# Minibinder recognition of a Salinimicrobium nucleotidyltransferase substrate binding protein

The target is a nucleotidyltransferase substrate binding protein from Salinimicrobium, possibly a single domain of it.

Target sequence: MEQVRWKQRFNNLEKAFQKLKRGLDLFDFELYQEKRVDLRENLDTENEQFLMGELEQLDLEREGLIQRFEYTFELFLLTMKDYMKFTGEAPEEISGNSGILKKALSRGIIEDHDGWRKMLKSRNLTSHTYNEETADEITRDIIEIFFPLMQKLYITLEQQYFK

Starting minibinder: SRSEKLIALFVLEVGQQRRRFEKIGRLARSASEIDDPEVRREALEGVREQAEELAEYAAASLGRYAPEILEAMREEAQQ

Structure prediction before any mutation:
């Protein structure tokens, strides 16, 4: 049987979603924050170069998690778009990210439109404005809000995949 | 001292790695209990990949901290 376009997109989404999940399974936000504080409190002229390097490594770990989130979020949007095109929606009604989310809500594909819109806003912030406080807030939101919403949508799309 | 600060920071790092490893053990137990053989195999493969990533992280962390600690100890011995 030939795979349809949205099912090929879903296969890529599955890989990205599982990679994000594995990163979140091992990430401890509180220990990450404690390590940052400890590194900063021990900065001095004798250790500055090494400890600044360790702080940069910590930033890269957080940034890697955010990048997995951004990629996975993009694939969710594209998969929803491809699925809705397959099921007969006109391309002009699912144009742009807001159009995709609005139609997905009306079709019952997602139930928490406000949560998904916050996710879209947060993704846009990571691509444009970057400071430690904003990045930490987005990381917390990924763990507490966005990933649970992604998991619900993943289950919904997976059910459609096997119909 | 400088070496003592670096050692304390490395101990914290090792503690975090230990917690991640313990979680990998729990994930492996959960995966081994899956009834569907194909789903179980894929879940265990994911756990193996996570374990390999942690081992690489730990080796890199040790590779950065150990030379710095030893250098600090040698400098302190010369004072």
């Amino acid at each position: 049987m030939e795979q349809v376009r949205w099912k090929q997109r879903f296969n890529n989404l599955e890989k990205a979603f599982q990679k994000l999940k594995r990163g979140l399974d091992l990430f401890d936000f509180e220990l990450y924050q404690e390590k940052r504080v400890d590194l900063r409190e021990n900065l001095d002229t004798e250790n500055e170069q090494f400890l600044m390097g360790e702080l940069e490594q910590l930033d890269l770990e957080r940034e890697g998690l955010i990048q997995r989130f951004e990629y996975t979020f993009e694939l969710f949007l594209l998969t929803m778009k491809d699925y809705m095109k397959f099921t007969g929606e006109a391309p002009e009604e699912i144009s742009g990210n807001s159009g995709i989310l609005k139609k997905a809500l009306s079709r019952g594909i997602i139930e928490d439109h406000d949560g998904w819109r916050k996710m879209l806003k947060s993704r846009n912030l990571t691509s444009h404005t970057y400071n430690e406080e904003t990045a930490d807030e987005i990381t917390r939101d990924i763990i507490e809000i966005f990933f649970p919403l992604m998991q619900k949508l993943y289950i919904t799309l997976e059910q459609q995949y096997f119909k | 001292s400088r070496s003592e600060k670096l050692i304390a920071l490395f101990v914290l790092e090792v503690g975090q790695q230990r917690r991640r490893f313990e979680k990998i053990g729990r994930l492996a137990r959960s995966a081994s209990e899956i009834d569907d053989p194909e789903v179980r195999r894929e879940a265990l493969e994911g756990v193996r990949e996570q374990a390999e990533e942690l081992a690489e992280y730990a080796a890199a962390s040790l590779g950065r901290y150990a030379p710095e600690i030893l250098e600090a100890m040698r400098e302190e011995a010369q004072q």

All structures and binding effects here are computed rather than measured, and may be mistaken.

## The binder's two helices

The first candidate combines the binder mutations L9→A, L12→P and R64→K, and ranks far below the starting design. In helix 1, L9 originally nestles among target D38, L39, N42 and L51, and L12 rests on target D38. In helix 2, R64 forms a salt bridge with target E54. The candidate cannot be placed reliably. Alanine removes nonpolar surface and proline disrupts helices, so either could be responsible.

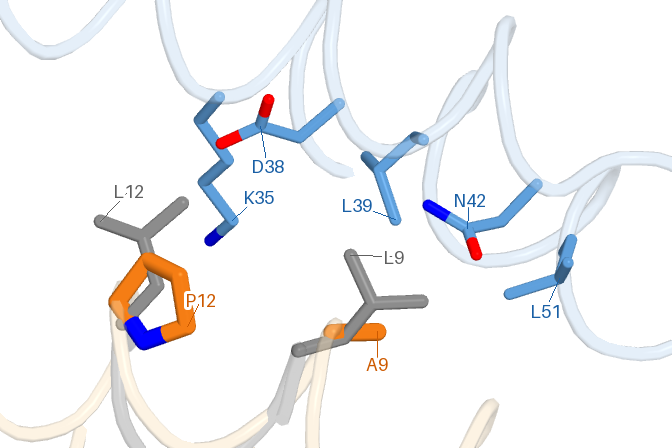
Binder L9→A and L12→P are overlaid on the earlier pose near target D38, L39, N42 and L51, with old side chains gray, new ones orange and target residues blue. Throughout, dashed lines are the polar contacts of just the one model drawn; the text counts only contacts that most of the models share.

With L6→H, L12→N and Q50→N, predicted binding is much weaker. Binder L6 had lain against target N47 and F50, L12 against target D38, and Q50 against target R22 and L26. No dependable pose emerges. Trading two leucines for polar residues plausibly spoils the packing, though the mutations cannot be judged separately.

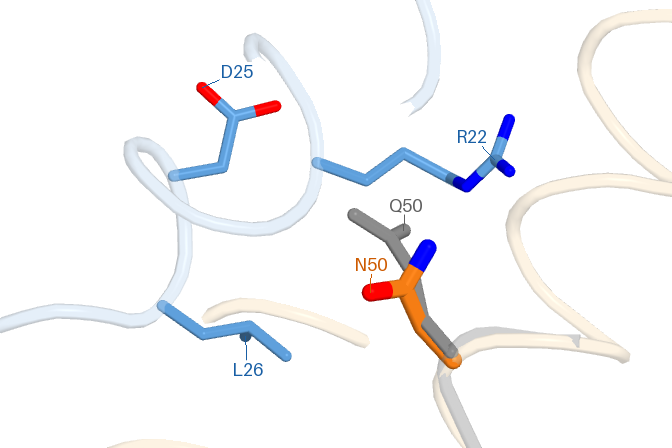
Binder Q50→N is overlaid on the earlier pose beside target R22, D25 and L26.

G46→H alone has a strongly negative predicted effect. Binder G46, in helix 2, only grazes target R22, and with histidine the complex becomes uncertain. The ring may be hard to accommodate among these neighbors, but the contacts do not establish a cause.

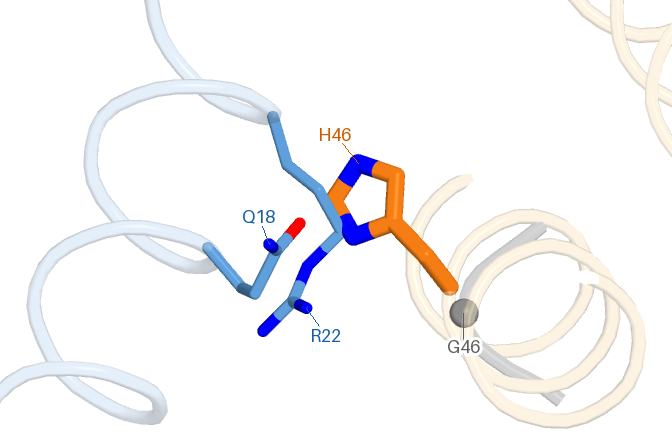
Binder G46→H is overlaid on the earlier pose near target Q18 and R22.

## The target surface from L31 to E54

The candidate carrying Q16→Y is predicted to bind more tightly and becomes the running best. In helix 1, glutamine rested on target L31, whereas tyrosine packs against target K35 and hydrogen-bonds to target D38. Its ring can cover the lysine's hydrocarbon stem while its hydroxyl meets the carboxylate. That pairing seems to outweigh losses elsewhere, including the salt bridge from binder E13 to target K35.

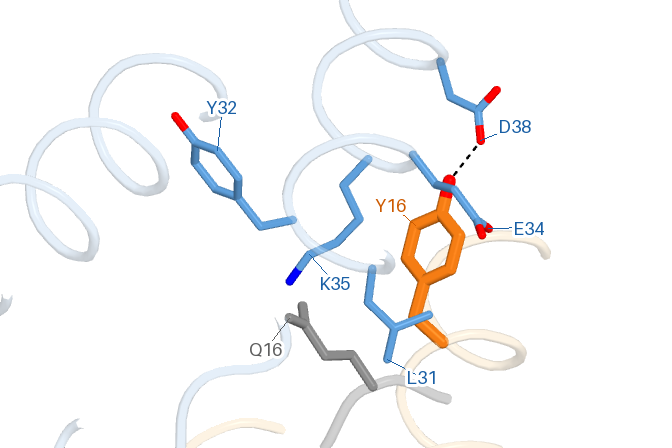
Binder Q16→Y is shown with target L31, K35 and D38.

Y57→E, R64→Y and E68→L together rank far lower than the running best. These helix 2 residues had supplied, respectively, a hydrogen bond to target K35, a salt bridge to target E54 and packing on target F50. The model finds no convincing arrangement. Exchanging a positive charge for a tyrosine beside an acidic residue is one possible cause.

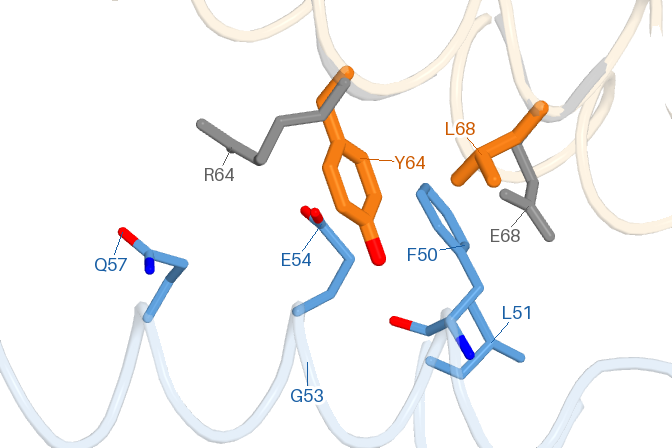
Binder R64→Y and E68→L are overlaid on the earlier pose near target F50, E54 and Q57.

Pairing E13→N with Y65→L makes the binder much less likely to bind, by the model. Binder E13 had only brushed target K35, while Y65 lay against target F50 and E54. The new pose is unreliable. Leucine may cover the target's phenylalanine less well than an aromatic ring, although losing the negative charge could also matter.

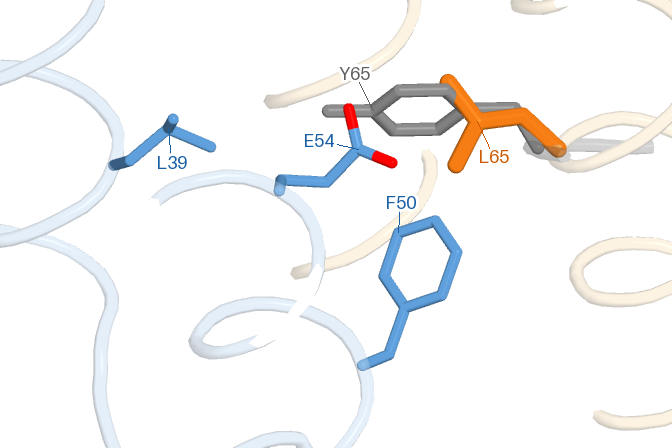
Binder Y65→L is overlaid on the earlier pose near target L39, F50 and E54.

## Around target R22 to L26, and the neighboring helix

Predicted binding is stronger with Q50→L, which joins Y16 in the running best. Glutamine touched target D25 and L26, and leucine keeps both while adding target R22. A modest nonpolar side chain probably suits the target's leucine and the stem of its arginine. Elsewhere, binder E13 regains its salt bridge and Y16 now reaches target L31.

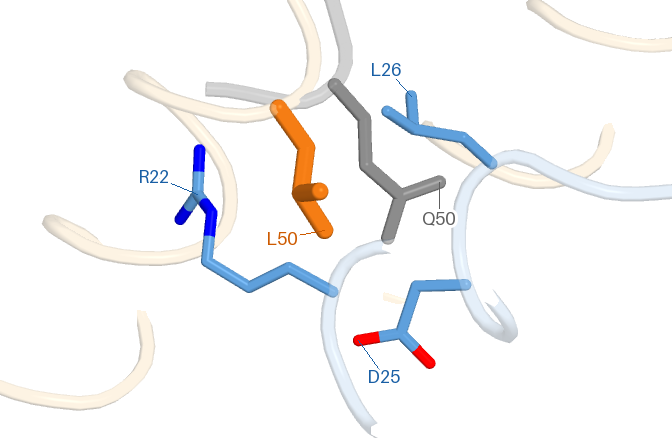
Binder Q50→L is shown with target R22, D25 and L26.

The next candidate carries G15→N, Y16→F and L50→Q, and it ranks far lower. Binder position 15 makes no lasting contact as either residue. F16 still packs on target L31 and K35 but has no hydroxyl for target D38. Q50 hydrogen-bonds to the backbone of target R22 and leaves target D25. Both the missing hydroxyl and the return to glutamine may contribute.

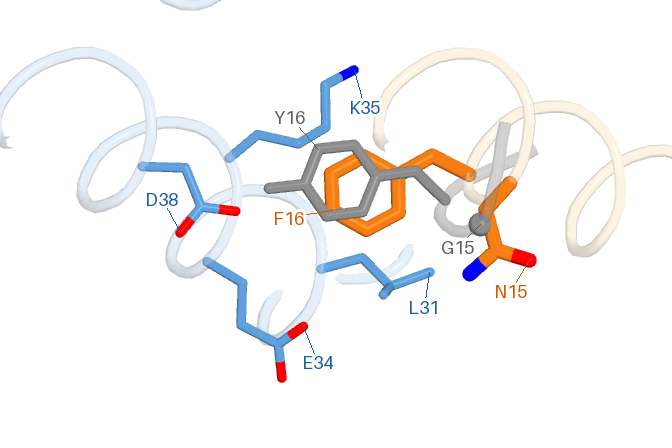
Binder Y16→F and G15→N are shown with target L31, K35 and D38.

For L50→W with L54→I, the predicted effect is negative. Tryptophan meets the same target residues as leucine, R22, D25 and L26, and binder I54 packs on target L26, which L54 scarcely reached. The contacts do not explain the decline, though the indole may be too bulky here.

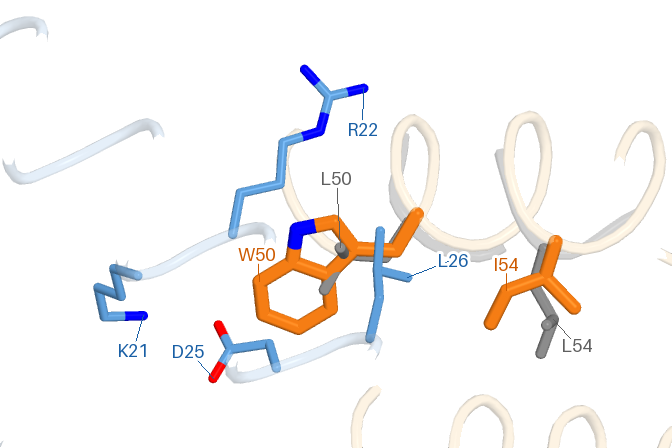
Binder L50→W and L54→I are shown with target R22, D25 and L26.

G46→H with L50→V ranks higher, and both mutations enter the running best. Where glycine had no steady partner, binder H46 packs on target K21 and R22 and hydrogen-bonds to target D25. V50 preserves the leucine's contacts, and binder L27 also settles against target D25. The same histidine ranked far lower in the starting design, so its effect evidently depends on context. Valine, one helical turn away, may leave it room, but binder position 16 has also changed since then.

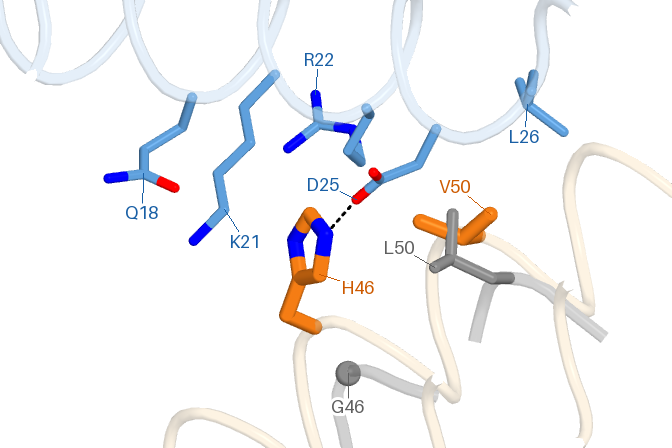
Binder L50→V and G46→H are shown with target K21, R22, D25 and L26.

After V50→F, the binder is predicted to bind more weakly. Phenylalanine keeps target D25 and L26 but loses target R22. Farther off, binder Y16 leaves target L31 and binder R64 comes near the similarly charged target K35. Together with the tryptophan result, this suggests that a large ring at position 50 disturbs the fit.

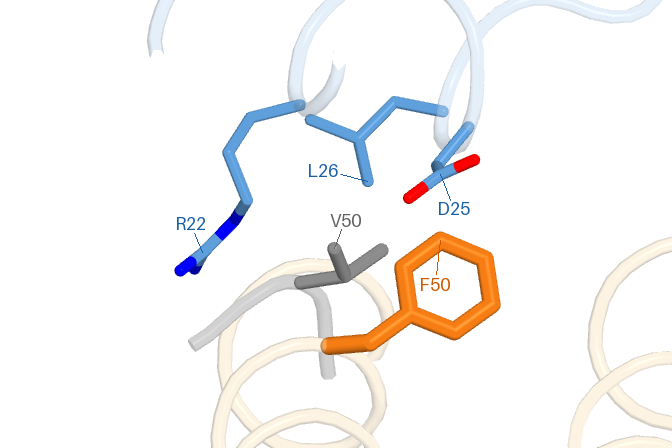
Binder V50→F is shown with target R22, D25 and L26.

A candidate with A8→F, L54→F and Y57→Q is more likely to bind, by the model, and all three mutations carry forward. Binder F8 just reaches target N42, where alanine had no steady contact. F54 touches target L26 more lightly than leucine did, and Q57 gives up tyrosine's hydrogen bond to target E61 for a glancing contact with target L26. Binder R64 gains packing on target F50. These contacts do little to explain the improvement, and no single mutation can be credited.

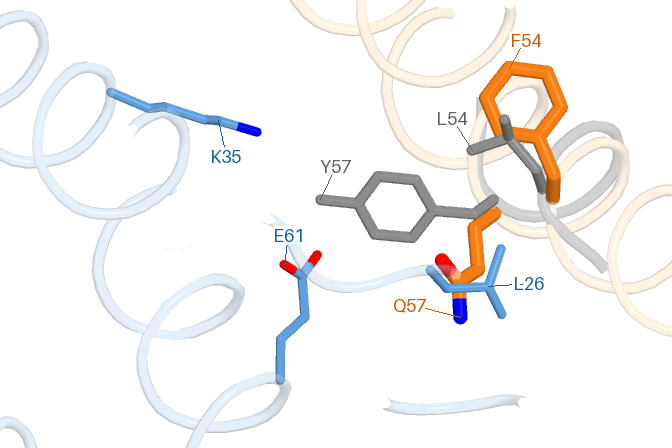
Binder Y57→Q and L54→F are shown with target L26, K35 and E61.

## The polar rim and adjoining packing sites

The combination R2→H, Y16→L and E53→D ranks lower. Binder H2 keeps target E46 but loses target N47. L16 retains packing on target L31 and K35 without the hydrogen bond to target D38. D53 still pairs with target R22 but loses glutamate's salt bridge to target R68 and its packing on target L26. Each shorter side chain gives up a partner, so the cost may be shared.

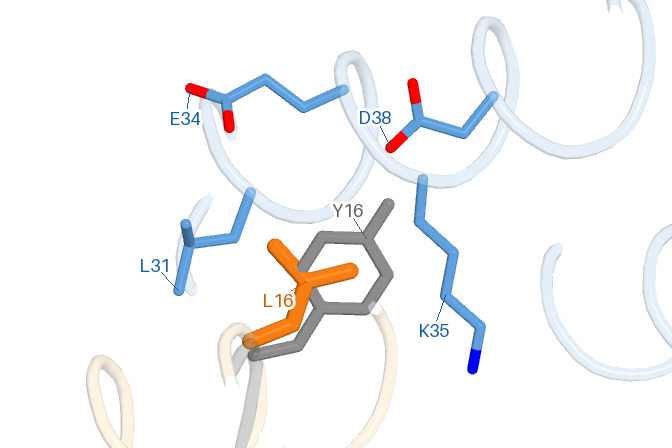
Binder Y16→L is shown with target L31, K35 and D38.

F54→I by itself weakens predicted binding. Isoleucine packs on target L26, which phenylalanine only skims, but the salt bridge from neighboring binder E53 to target R68 disappears. Both candidates containing I54 rank lower, suggesting that this position matters for how it supports helix 2 more than for direct contact.

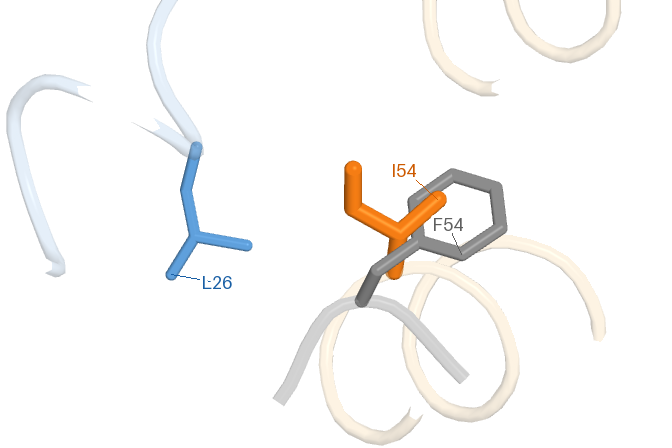
Binder F54→I is shown with target L26.

With L6→V, R19→V and I24→R, the predicted effect is strongly negative. Binder V6 loses leucine's packing on target F50 and hardly reaches target N47. V19 abandons both target L31 and the salt bridge to target E34. R24 replaces a faint touch on target L26 with packing and hydrogen bonds to the backbone of target D25 and L26. These gains apparently cannot offset the lost reach.

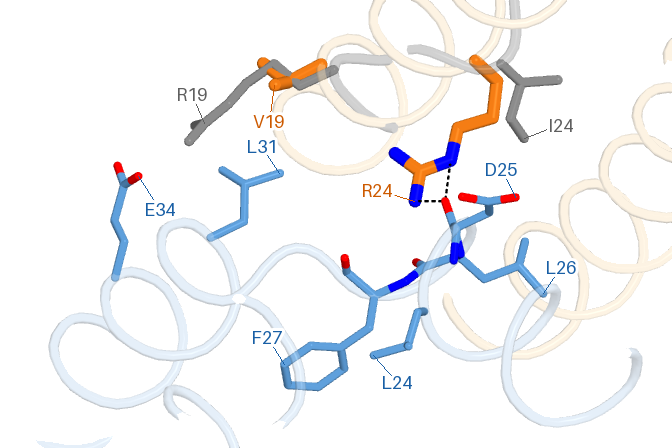
Binder I24→R and R19→V are shown with target D25, L26, L31 and E34.

E49→K leaves predicted binding about the same, and the running best keeps its glutamate. A salt bridge to target R22 gives way to two positive charges close together, which would ordinarily be unfavorable. The pair may be exposed enough for water to screen it, and binder E53 offers the arginine another partner.

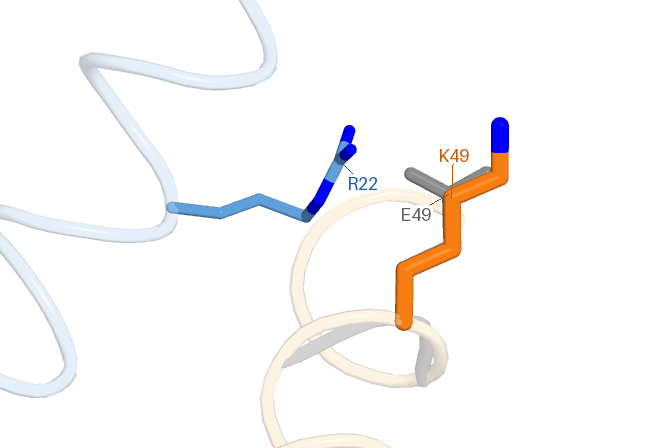
Binder E49→K is shown with target R22.

Y16→M, R19→H and I24→L produce a candidate that ranks far lower. Binder positions 16 and 19 leave target L31, E34, K35 and D38 altogether: M16 grazes target R140, and H19 lies on target E137. L24 loses isoleucine's light touch on target L26. The modelled binder has moved to another surface, perhaps because neither polar link to the acidic residues survives.

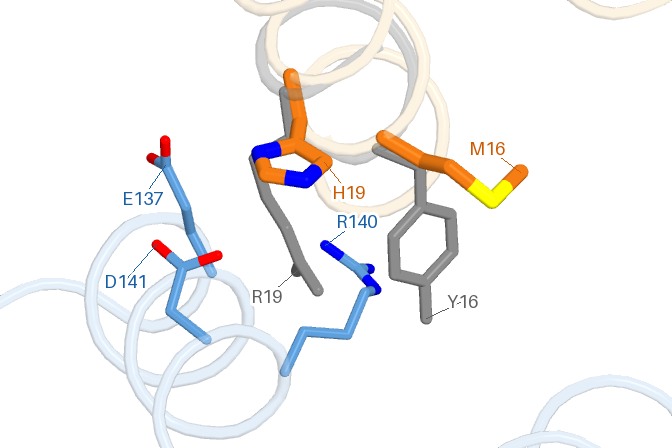
Binder Y16→M and R19→H are shown near target E137, R140 and D141, with the old binder overlaid on the new pose.

Under L12→Q, R20→E and L27→Y, predicted binding is much weaker. Binder L12 had packed on target D38, and L27 on target D25. R20 had rested on target L31 and hydrogen-bonded to the backbone of target L26. No trustworthy pose remains. Glutamate cannot donate a hydrogen bond as arginine does, but either leucine replacement could also be costly.

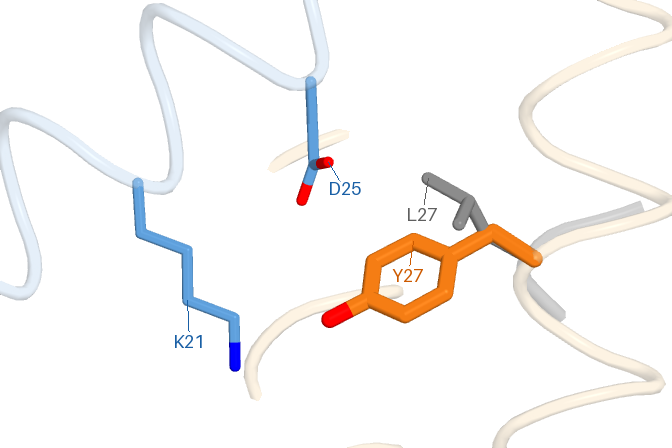
Binder L27→Y is overlaid on the earlier pose near target K21 and D25.

## The interface as a whole

The best design overall carries A8→F, Q16→Y, G46→H, Q50→V, L54→F and Y57→Q. It ranks far above the start, and its interface is predicted with confidence.

Final minibinder: SRSEKLIFLFVLEVGYQRRRFEKIGRLARSASEIDDPEVRREALEHVREVAEEFAEQAAASLGRYAPEILEAMREEAQQ

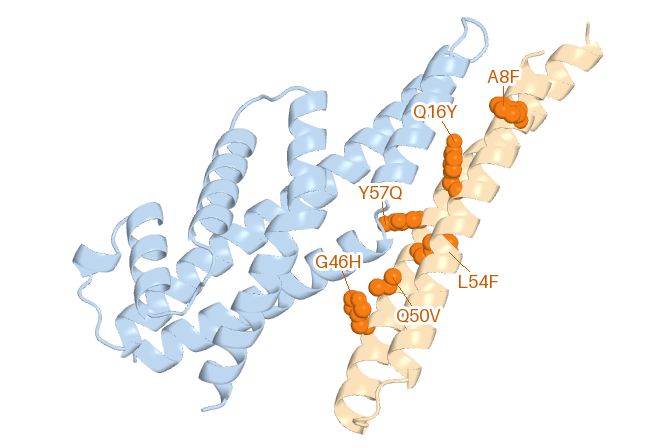
The final complex shows the target in pale blue and the binder in pale orange, with side chains that differ from the start as orange spheres.

The predictions favor a binder that combines nonpolar packing with well-placed polar groups. The clearest preferences are tyrosine at binder position 16, covering target L31 and K35 while bonding to target D38, and a small or medium aliphatic residue at position 50, against target R22, D25 and L26. Histidine at binder position 46 reaches target D25, but is favored only in a background containing V50 and Y16. At binder position 54, phenylalanine is preferred to isoleucine.

Evidence from combined mutations is less direct. It supports keeping binder L6, L9 and L12 along helix 1, and Y65 against target F50. It also supports long charged side chains: binder R19 for target E34, R20 for the backbone of target L26, E53 for target R22 and R68, and R64 for target E54. The charge at binder position 49 appears to matter little.

The predictions argue against large rings at binder position 50, loss of the hydroxyl at position 16, and proline or small or polar replacements for the packing leucines. They also caution against judging a mutation by its added contacts alone, since several candidates gain contacts and still rank lower.